# Exploring substitutions in a nanobody against a HAD family phosphatase

The target is a HAD family phosphatase from Nitrososphaera sp.

Target sequence: MMIFDLHGTLVSFEIDYDRLRKELGANFNSDFTRIMESISKLGENDRKAAFAMLDDFELNSLDTLKIKDHARNVLEKARKKDYIICLVTLQGKKPTSEIMKRLEISNKFDYVVTRDDVVPRLEQISRCLKKFNVLGQDTLVIGDKAHDYHSASTLQCKAYLVRREGGIPFMSLGELQEII

Starting nanobody, numbered sequentially along its chain: QVQLVESGGGPVEAGGSLRLSCAASGRTSSIYTMAWFRQAPGKEREFLSVLKWSDGSTSIADSVKGRFTMSRDPAKITVYLQMNGLKPEDTAVYYCAADFLRLQLNPRLASIYQDWGQGTQVTVSS

Modelled complex:
Amino acid sequence: MMIFDLHGTLVSFEIDYDRLRKELGANFNSDFTRIMESISKLGENDRKAAFAMLDDFELNSLDTLKIKDHARNVLEKARKKDYIICLVTLQGKKPTSEIMKRLEISNKFDYVVTRDDVVPRLEQISRCLKKFNVLGQDTLVIGDKAHDYHSASTLQCKAYLVRREGGIPFMSLGELQEII
Amino acid sequence: QVQLVESGGGPVEAGGSLRLSCAASGRTSSIYTMAWFRQAPGKEREFLSVLKWSDGSTSIADSVKGRFTMSRDPAKITVYLQMNGLKPEDTAVYYCAADFLRLQLNPRLASIYQDWGQGTQVTVSS
Repeated sequence: MMIFDLHGTLVSFEIDYDRLRKELGANFNSDFTRIMESISKLGENDRKAAFAMLDDFELNSLDTLKIKDHARNVLEKARKKDYIICLVTLQGKKPTSEIMKRLEISNKFDYVVTRDDVVPRLEQISRCLKKFNVLGQDTLVIGDKAHDYHSASTLQCKAYLVRREGGIPFMSLGELQEII
Repeated sequence: QVQLVESGGGPVEAGGSLRLSCAASGRTSSIYTMAWFRQAPGKEREFLSVLKWSDGSTSIADSVKGRFTMSRDPAKITVYLQMNGLKPEDTAVYYCAADFLRLQLNPRLASIYQDWGQGTQVTVSS
């Protein structure tokens, strides 16, 4: 099984997070320096409203949407190898569906876990393992941030980051295409 | 985490033989593959051989086929590289590597291995 993160791993687009933090702070009278942590402290109705604001913000940011170099080839090669392919993302279900539709990659994934399903990356990866009854030893996780590696490692998955970050294992998508 | 310790390196005359050992410790029950690589001065790491832990099957690089043989001792959780007919061009640091991922990746690529030994020097004199 392979598990991919979306933003920063397979795709890129520009989000004005400073403007998003200001709008969230104004609407909920709170500090949103750490957006997902601050949202987790809201009551249920306010959390739903905050997720709706994030969905709109993410959808309106897709003018700069690009697929990363080698990402299509990696997904195609993984499917030819008959791997189970999952997507995990902190993006909302609506923006994730729109991204996948625009890039014509919706059919590359057997299972998609968004922030609307569960927020912690650990729980997102755990759901993928449970869904297909697959062990961490049979799972490769590809992300772009330290929490991707640490969450995967806690679940005994092998993991790489597509960007260099400290002493964490790095692998470009070009190299990943070669090891598959 | 798996710790790997190579041994059995040293000076040897051309045409001679050496047996390298790599002892694994730590989370050794998770080991799926073990491999030997070498690195000559100023060169990239070169694949030599790989062993699948489940059945002891091996694959060996064409450059050393017929001279080098990989084997294991499951009781000691140790792999060996038997090197015969040694040449001065075999002079390198020899590394052991291990991987736990059961997904079919290319085992000849050093980038798939996250657990490495510190290496053992082999010096072949003419």

All structures and outcomes here are computed predictions, and none has been tested in the laboratory.

## Step 1: N106T

The predicted effect of N106T, in the nanobody's CDR3 loop, is negative. Threonine replaces the amide of asparagine with a branched side chain bearing a hydroxyl. Neither the starting design nor this variant can be placed reliably on the target, so contacts cannot explain the difference. The starting design remains the running best.

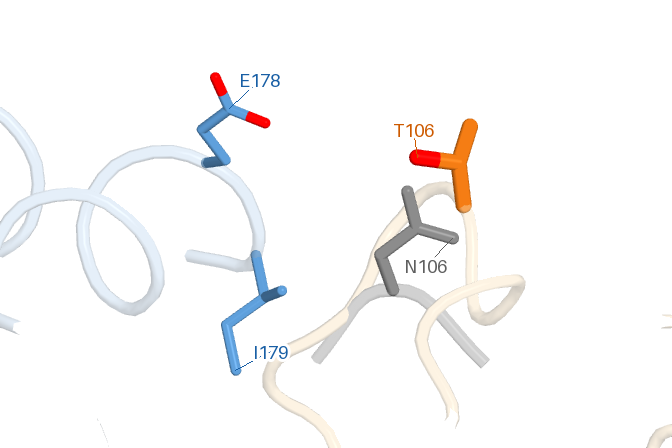
N106T is shown with target E178 and I179, with the old side chain in gray, the new one in orange and the target's residues in blue. Here and below, any dashes link polar atoms that lie close in one sampled model; a bond that most other predictions lack is treated as absent in the text.

## Step 2: L103R

L103R, also in CDR3, is predicted to impair binding. A hydrophobic leucine gives way to a long, positively charged arginine. The nanobody's position is uncertain both before and after, which leaves open whether the added charge or the missing leucine matters more. L103 is kept.

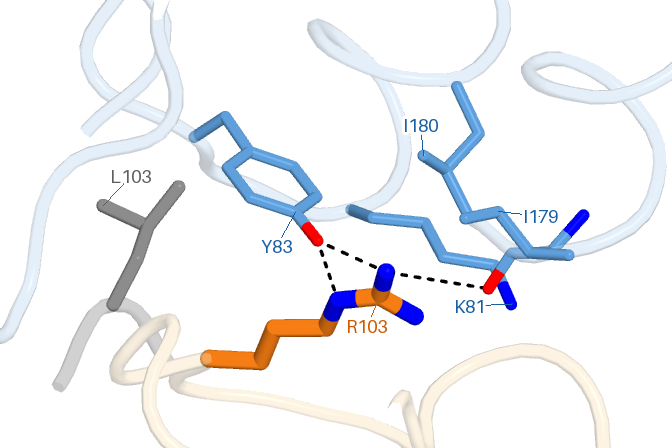
L103R appears with target K81, Y83, I179 and I180, with the old binder laid onto the new pose.

## Step 3: N106R

With N106R in CDR3, the modelled interaction gets weaker. Arginine offers more reach than asparagine and adds a charge, but no dependable arrangement of the complex emerges. Both a small and a large replacement have now fared worse than N106, for reasons the structures do not reveal, and the asparagine stays.

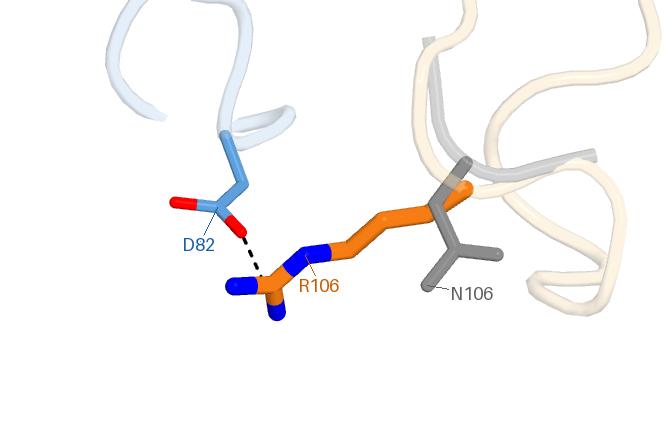
N106R is drawn with target D82, with the old binder superimposed on the new pose.

## Step 4: R102A

R102A is predicted to be damaging. The substitution cuts a CDR3 arginine back to a methyl group, removing its charge and its side-chain hydrogen bond donors. Because the docking remains unresolved, the loss cannot be tied to a particular target residue. The running best is unchanged.

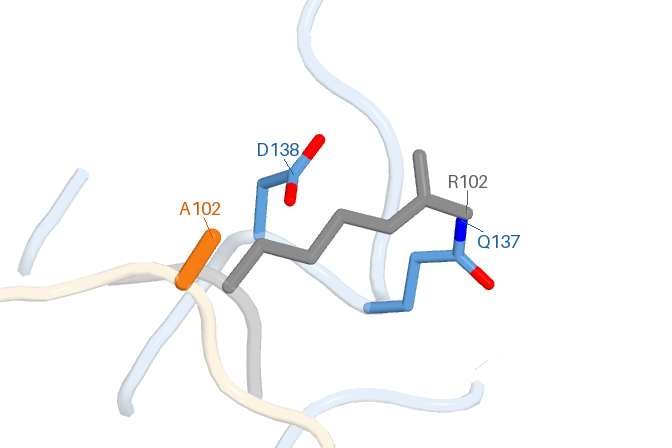
R102A is shown alongside target Q137 and D138.

## Step 5: I112D

For I112D, further along CDR3, the predicted effect is negative. Aspartate puts a negative charge where isoleucine offers only hydrocarbon. A charge is generally costly to bury without a partner, but neither complex is defined well enough to say whether that happens here. The substitution is dropped.

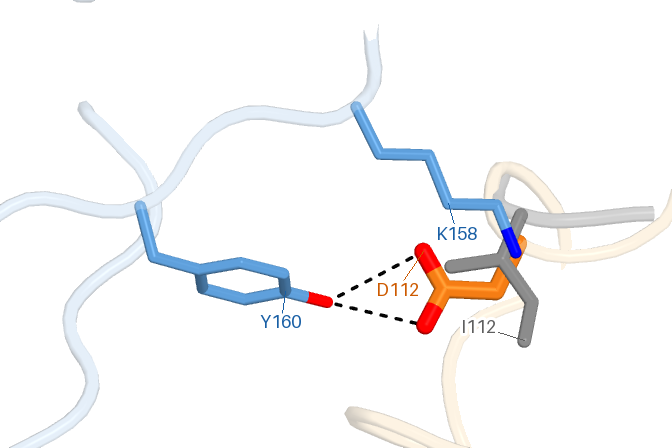
I112D appears with target K158 and Y160, with the old binder overlaid on the new pose.

## Step 6: D99E+Q104R+L105T

The CDR3 combination D99E+Q104R+L105T is predicted to impair binding. It lengthens an acidic side chain, turns a neutral amide into a cation and exchanges a leucine for a smaller, more polar residue. There are still no trustworthy contacts to compare, and the three effects cannot be separated. None of these substitutions is carried forward.

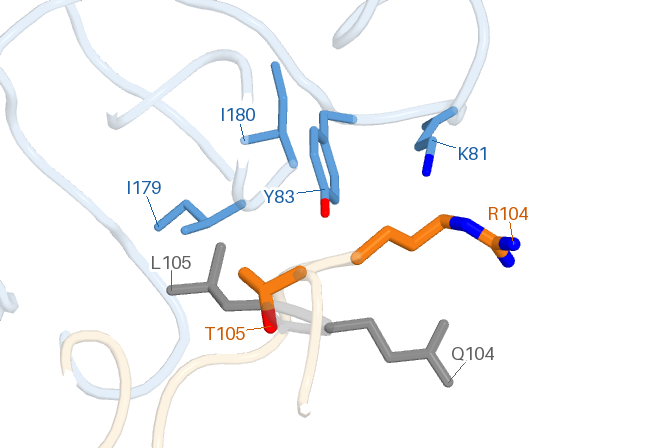
Q104R and L105T are shown with target K81, Y83, I179 and I180.

## Step 7: F100T+R102Y+Q114H

F100T+R102Y+Q114H makes the modelled interaction weaker. CDR3 loses an aromatic ring at position 100, gains one in place of the charge at 102 and takes an imidazole at 114. How this variant meets the target is again unclear, so no single substitution can be blamed. The starting design is still the running best.

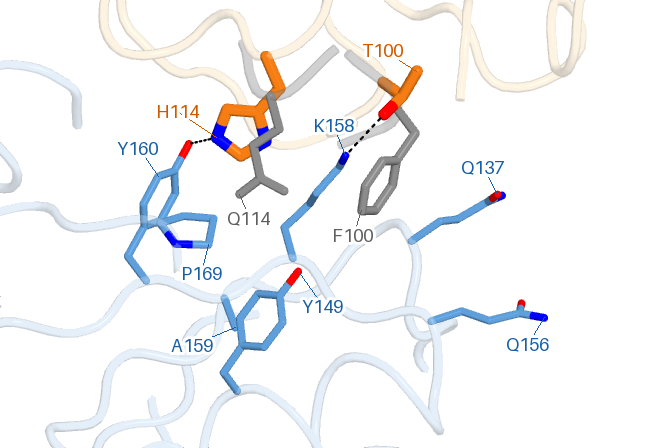
Q114H and F100T are drawn among target residues including Q137, K158, Y160 and P169.

## Step 8: R102T

R102T, in CDR3, is predicted to be tolerated, faring about the same as the running best. This variant does adopt a defined position on the target. The backbone of nanobody T102 hydrogen bonds to the backbone of target Q137, and the residue also hydrogen bonds to target D138.

Threonine's hydroxyl suits an acidic neighbour, which may distinguish it from the alanine of step 4. Plausible contacts do not by themselves amount to an overall gain, however, and R102 is retained.

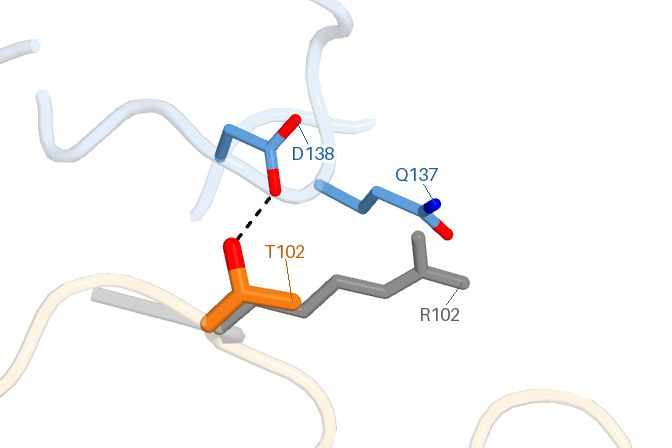
R102T is shown with target Q137 and D138.

## Step 9: I112V

I112V is predicted to improve binding. Whereas the starting design has no settled position, the variant docks with CDR3 residue V112 against target I179, its backbone hydrogen bonding to target K158 and Y160.

Valine keeps the branched, hydrophobic character of isoleucine with one carbon fewer. One inference is that the smaller side chain lets the loop's backbone approach the target while still giving I179 a nonpolar partner, which the aspartate of step 5 cannot supply. The V112 design becomes the running best.

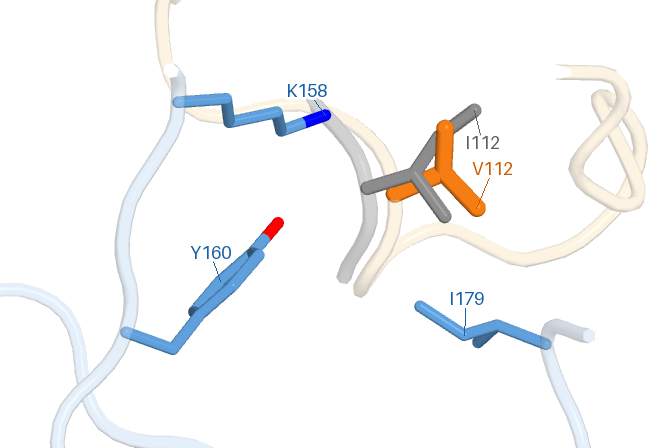
I112V appears with target K158, Y160 and I179.

## Step 10: L109H

With L109H, the modelled interaction gets stronger. In the running best, this CDR3 leucine lies against target E178 and I179. Histidine keeps the contact with I179 and rests against target E175 instead of E178.

This helical patch of the target mixes acidic and hydrophobic side chains. Histidine probably suits it because the ring can lie against a nonpolar surface while presenting polar nitrogens to a glutamate. H109 joins V112 in the running best.

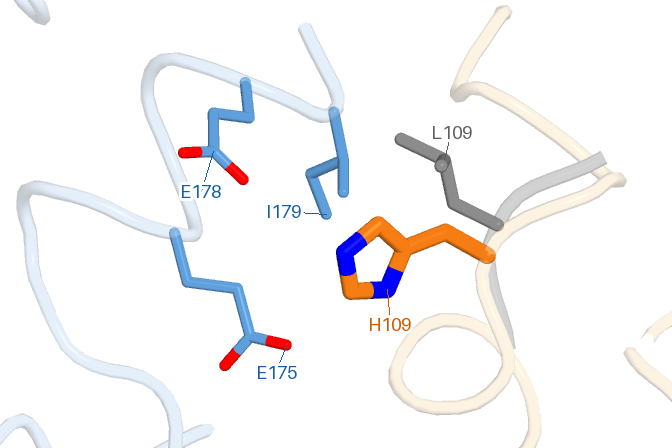
L109H is drawn with target E175, E178 and I179.

## Step 11: R102S

R102S is predicted to be severely damaging. Before the substitution, CDR3 residue R102 lies along target Q137 and D138 and shares a backbone-to-backbone hydrogen bond with Q137. With serine, the nanobody no longer has a reliable placement.

Serine could in principle make the same backbone bond, so the side chain seems to matter. Alanine also fares poorly here, while threonine is tolerated, although both were tried on the starting design. Together they suggest that the position needs more bulk than the smallest residues provide, and that a hydroxyl alone is insufficient. R102 stays.

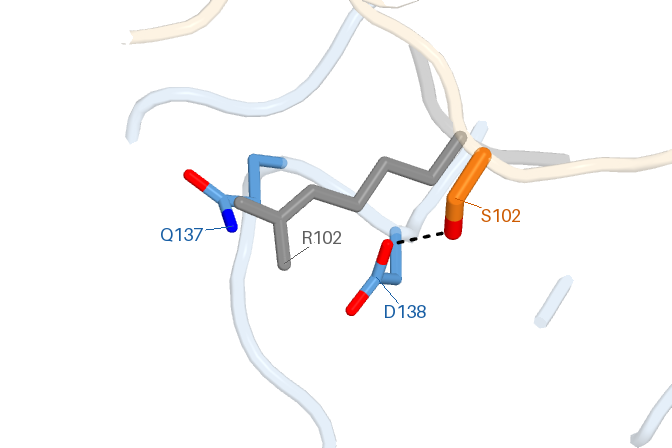
R102S is shown alongside target Q137 and D138.

## Step 12: F100W+L101S+Q114F

F100W+L101S+Q114F, all within CDR3, is predicted to be advantageous. Nanobody F100 contacts target Q137, C157 and K158. Of these, W100 keeps only K158, but it adds a hydrogen bond to the backbone of target Q156. Tryptophan has a ring NH to donate, which phenylalanine lacks.

Nanobody L101 covers target D138, T139, L140 and K158. The smaller S101 still touches K158 and hydrogen bonds to the backbone of target Q137, while nanobody L103 takes over the contacts with D138, T139 and L140. The surface vacated by one leucine is thus occupied by another.

At position 114, glutamine and phenylalanine both sit against target K158, Y160 and P169. Phenylalanine gives up a hydrogen bond to the backbone of target A159, but its ring plausibly matches the tyrosine, the proline and the lysine's hydrocarbon stem. Elsewhere, backbone hydrogen bonds from nanobody Q104 to target Y83 and from nanobody V112 to target Y160 disappear.

The gain comes despite these losses and cannot be assigned to any one substitution. All three enter the running best.

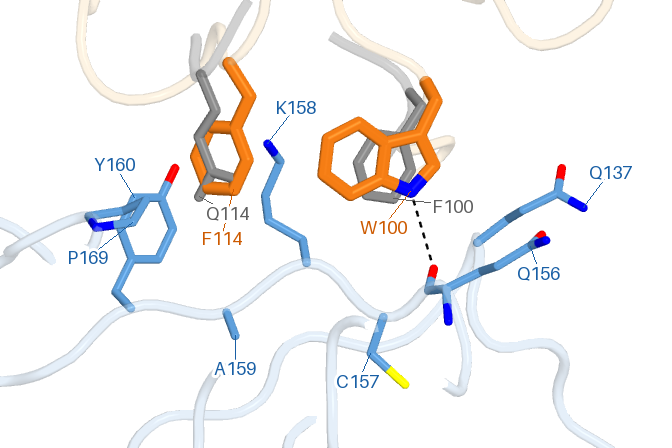
Q114F and F100W appear with target Q137, Q156, C157, K158, A159, Y160 and P169.

## Step 13: F114I

The predicted effect of F114I is negative. The CDR3 phenylalanine nestles against target K158, Y160 and P169, whereas isoleucine only grazes K158 and Y160 and no longer reaches P169.

Both side chains are hydrophobic, so this single substitution points to shape and reach. A broad, flat ring apparently spans the patch better than a shorter, branched chain. The running best keeps F114.

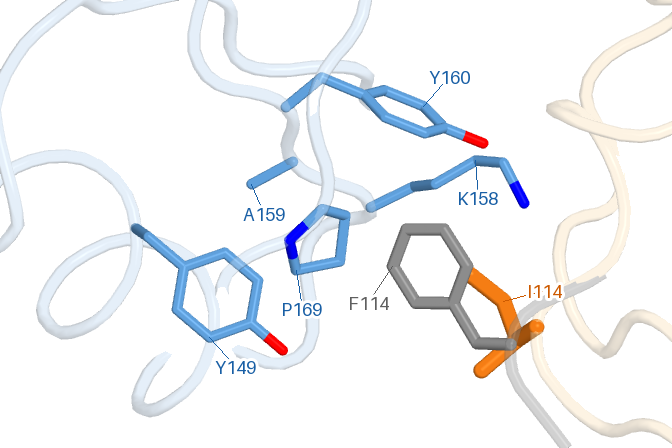
F114I is drawn with target Y149, K158, A159, Y160 and P169.

## Step 14: D99L+H109N+S111N

With D99L+H109N+S111N in CDR3, the modelled interaction gets much weaker. In the running best, nanobody D99 forms a salt bridge with target K158. Nanobody H109 leans on target E175 and I179 and, in this design, also hydrogen bonds to E175. Nanobody S111 bonds to the same glutamate and, through its backbone, to target Y160.

The variant cannot be positioned with confidence. Leucine is unable to form the salt bridge, and the asparagines, though polar, may present their donors at unsuitable distances from target E175. Either could contribute, but this step does not isolate them. All three substitutions are discarded.

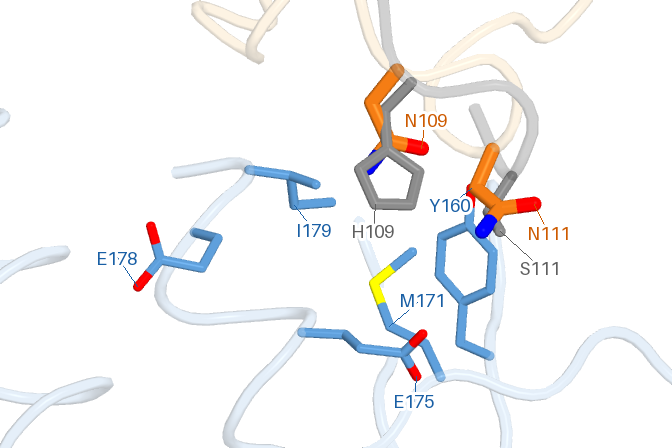
S111N and H109N are shown with target Y160, M171, E175, E178 and I179.

## Step 15: R27Q+V112W+F114L

R27Q+V112W+F114L is predicted to impair binding. In CDR1, R27 only brushes target Q156, and Q27 makes no consistent contact. In CDR3, W112 keeps valine's backbone hydrogen bond to target K158, but lies against target K158 and Y160 instead of I179. Nanobody L114 retains only target P169 from the patch that phenylalanine covers.

Unchanged residues are affected too. Nanobody L105 loses contact with target K158 and I180, and nanobody N106 loses its backbone pairing with target I179. The bulky tryptophan may displace the loop, although the missing ring at 114 could also account for the outcome. The running best stands.

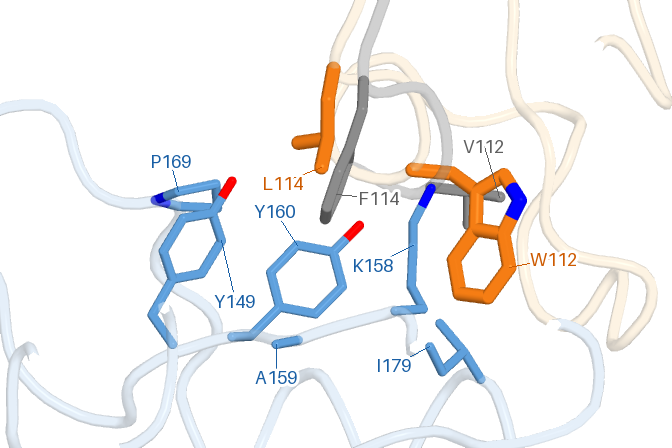
F114L and V112W appear among target residues including K158, Y160, P169 and I179.

## Step 16: W100I+L105D+F114Y

For W100I+L105D+F114Y, all in CDR3, the predicted effect is strongly negative. Beforehand, nanobody W100 bonds to the backbone of target Q156 and touches target K158. Nanobody L105 sits against target K158, I179 and I180, and nanobody F114 covers target K158, Y160 and P169. Afterwards, the complex is too uncertain for contacts to be read.

Isoleucine lacks tryptophan's donor, aspartate would bring a charge beside the target's isoleucines, and tyrosine adds a hydroxyl that needs room. The charge is a plausible source of trouble, but none of these substitutions is tested alone. The combination is not kept.

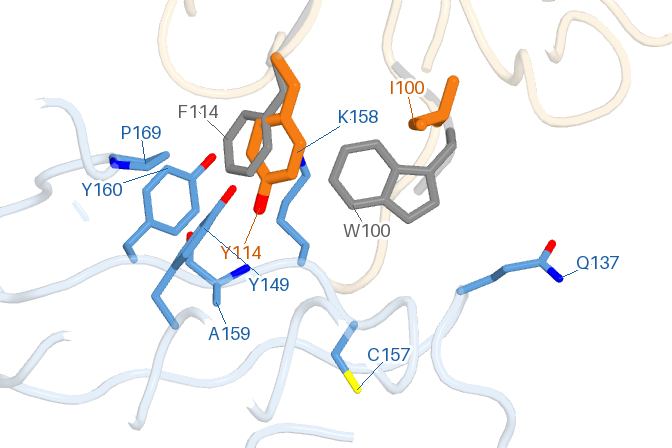
F114Y and W100I are drawn with target residues including Q137, K158, Y160 and P169, with the variant laid onto the earlier design's pose.

## The final design

The best design overall comes from step 12 and carries F100W+L101S+L109H+I112V+Q114F. It is predicted to bind far better than the starting nanobody, and its interface is modelled with confidence.

Final sequence: QVQLVESGGGPVEAGGSLRLSCAASGRTSSIYTMAWFRQAPGKEREFLSVLKWSDGSTSIADSVKGRFTMSRDPAKITVYLQMNGLKPEDTAVYYCAADWSRLQLNPRHASVYFDWGQGTQVTVSS

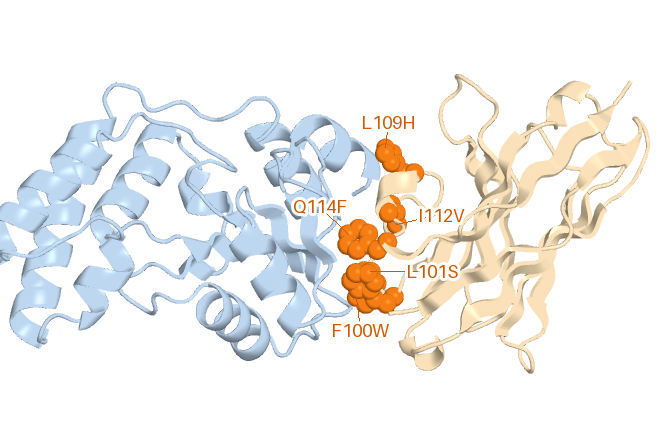
The whole final complex is shown with the target in pale blue, the binder in pale orange and the side chains that differ from the start as orange spheres.

## What this target wants from a binder

The predictions favor an interface carried by CDR3 and organized around target K158, with nanobody D99 pairing with its charge and W100, S101, L105 and F114 gathered against it. At 114, phenylalanine is preferred to isoleucine for covering target Y160 and P169. Around target I179, the favored arrangement has a compact hydrophobic V112, a nonpolar L105 and a backbone bond from N106, while nanobody H109 and S111 offer hydrogen bonds to nearby target E175.

Along target Q137 to L140, the best design uses a small polar S101, an R102 that forms a salt bridge with target D138, and a hydrophobic L103. Support for W100 and S101, as for keeping D99, L105 and S111, comes only from contacts and combined substitutions.

The predictions argue against alanine or serine at nanobody position 102, arginine at 103, threonine or arginine at 106, and aspartate at 112. More tentatively, they also disfavor a bulky residue at 112, a negative charge at 105 and removal of the acid at 99.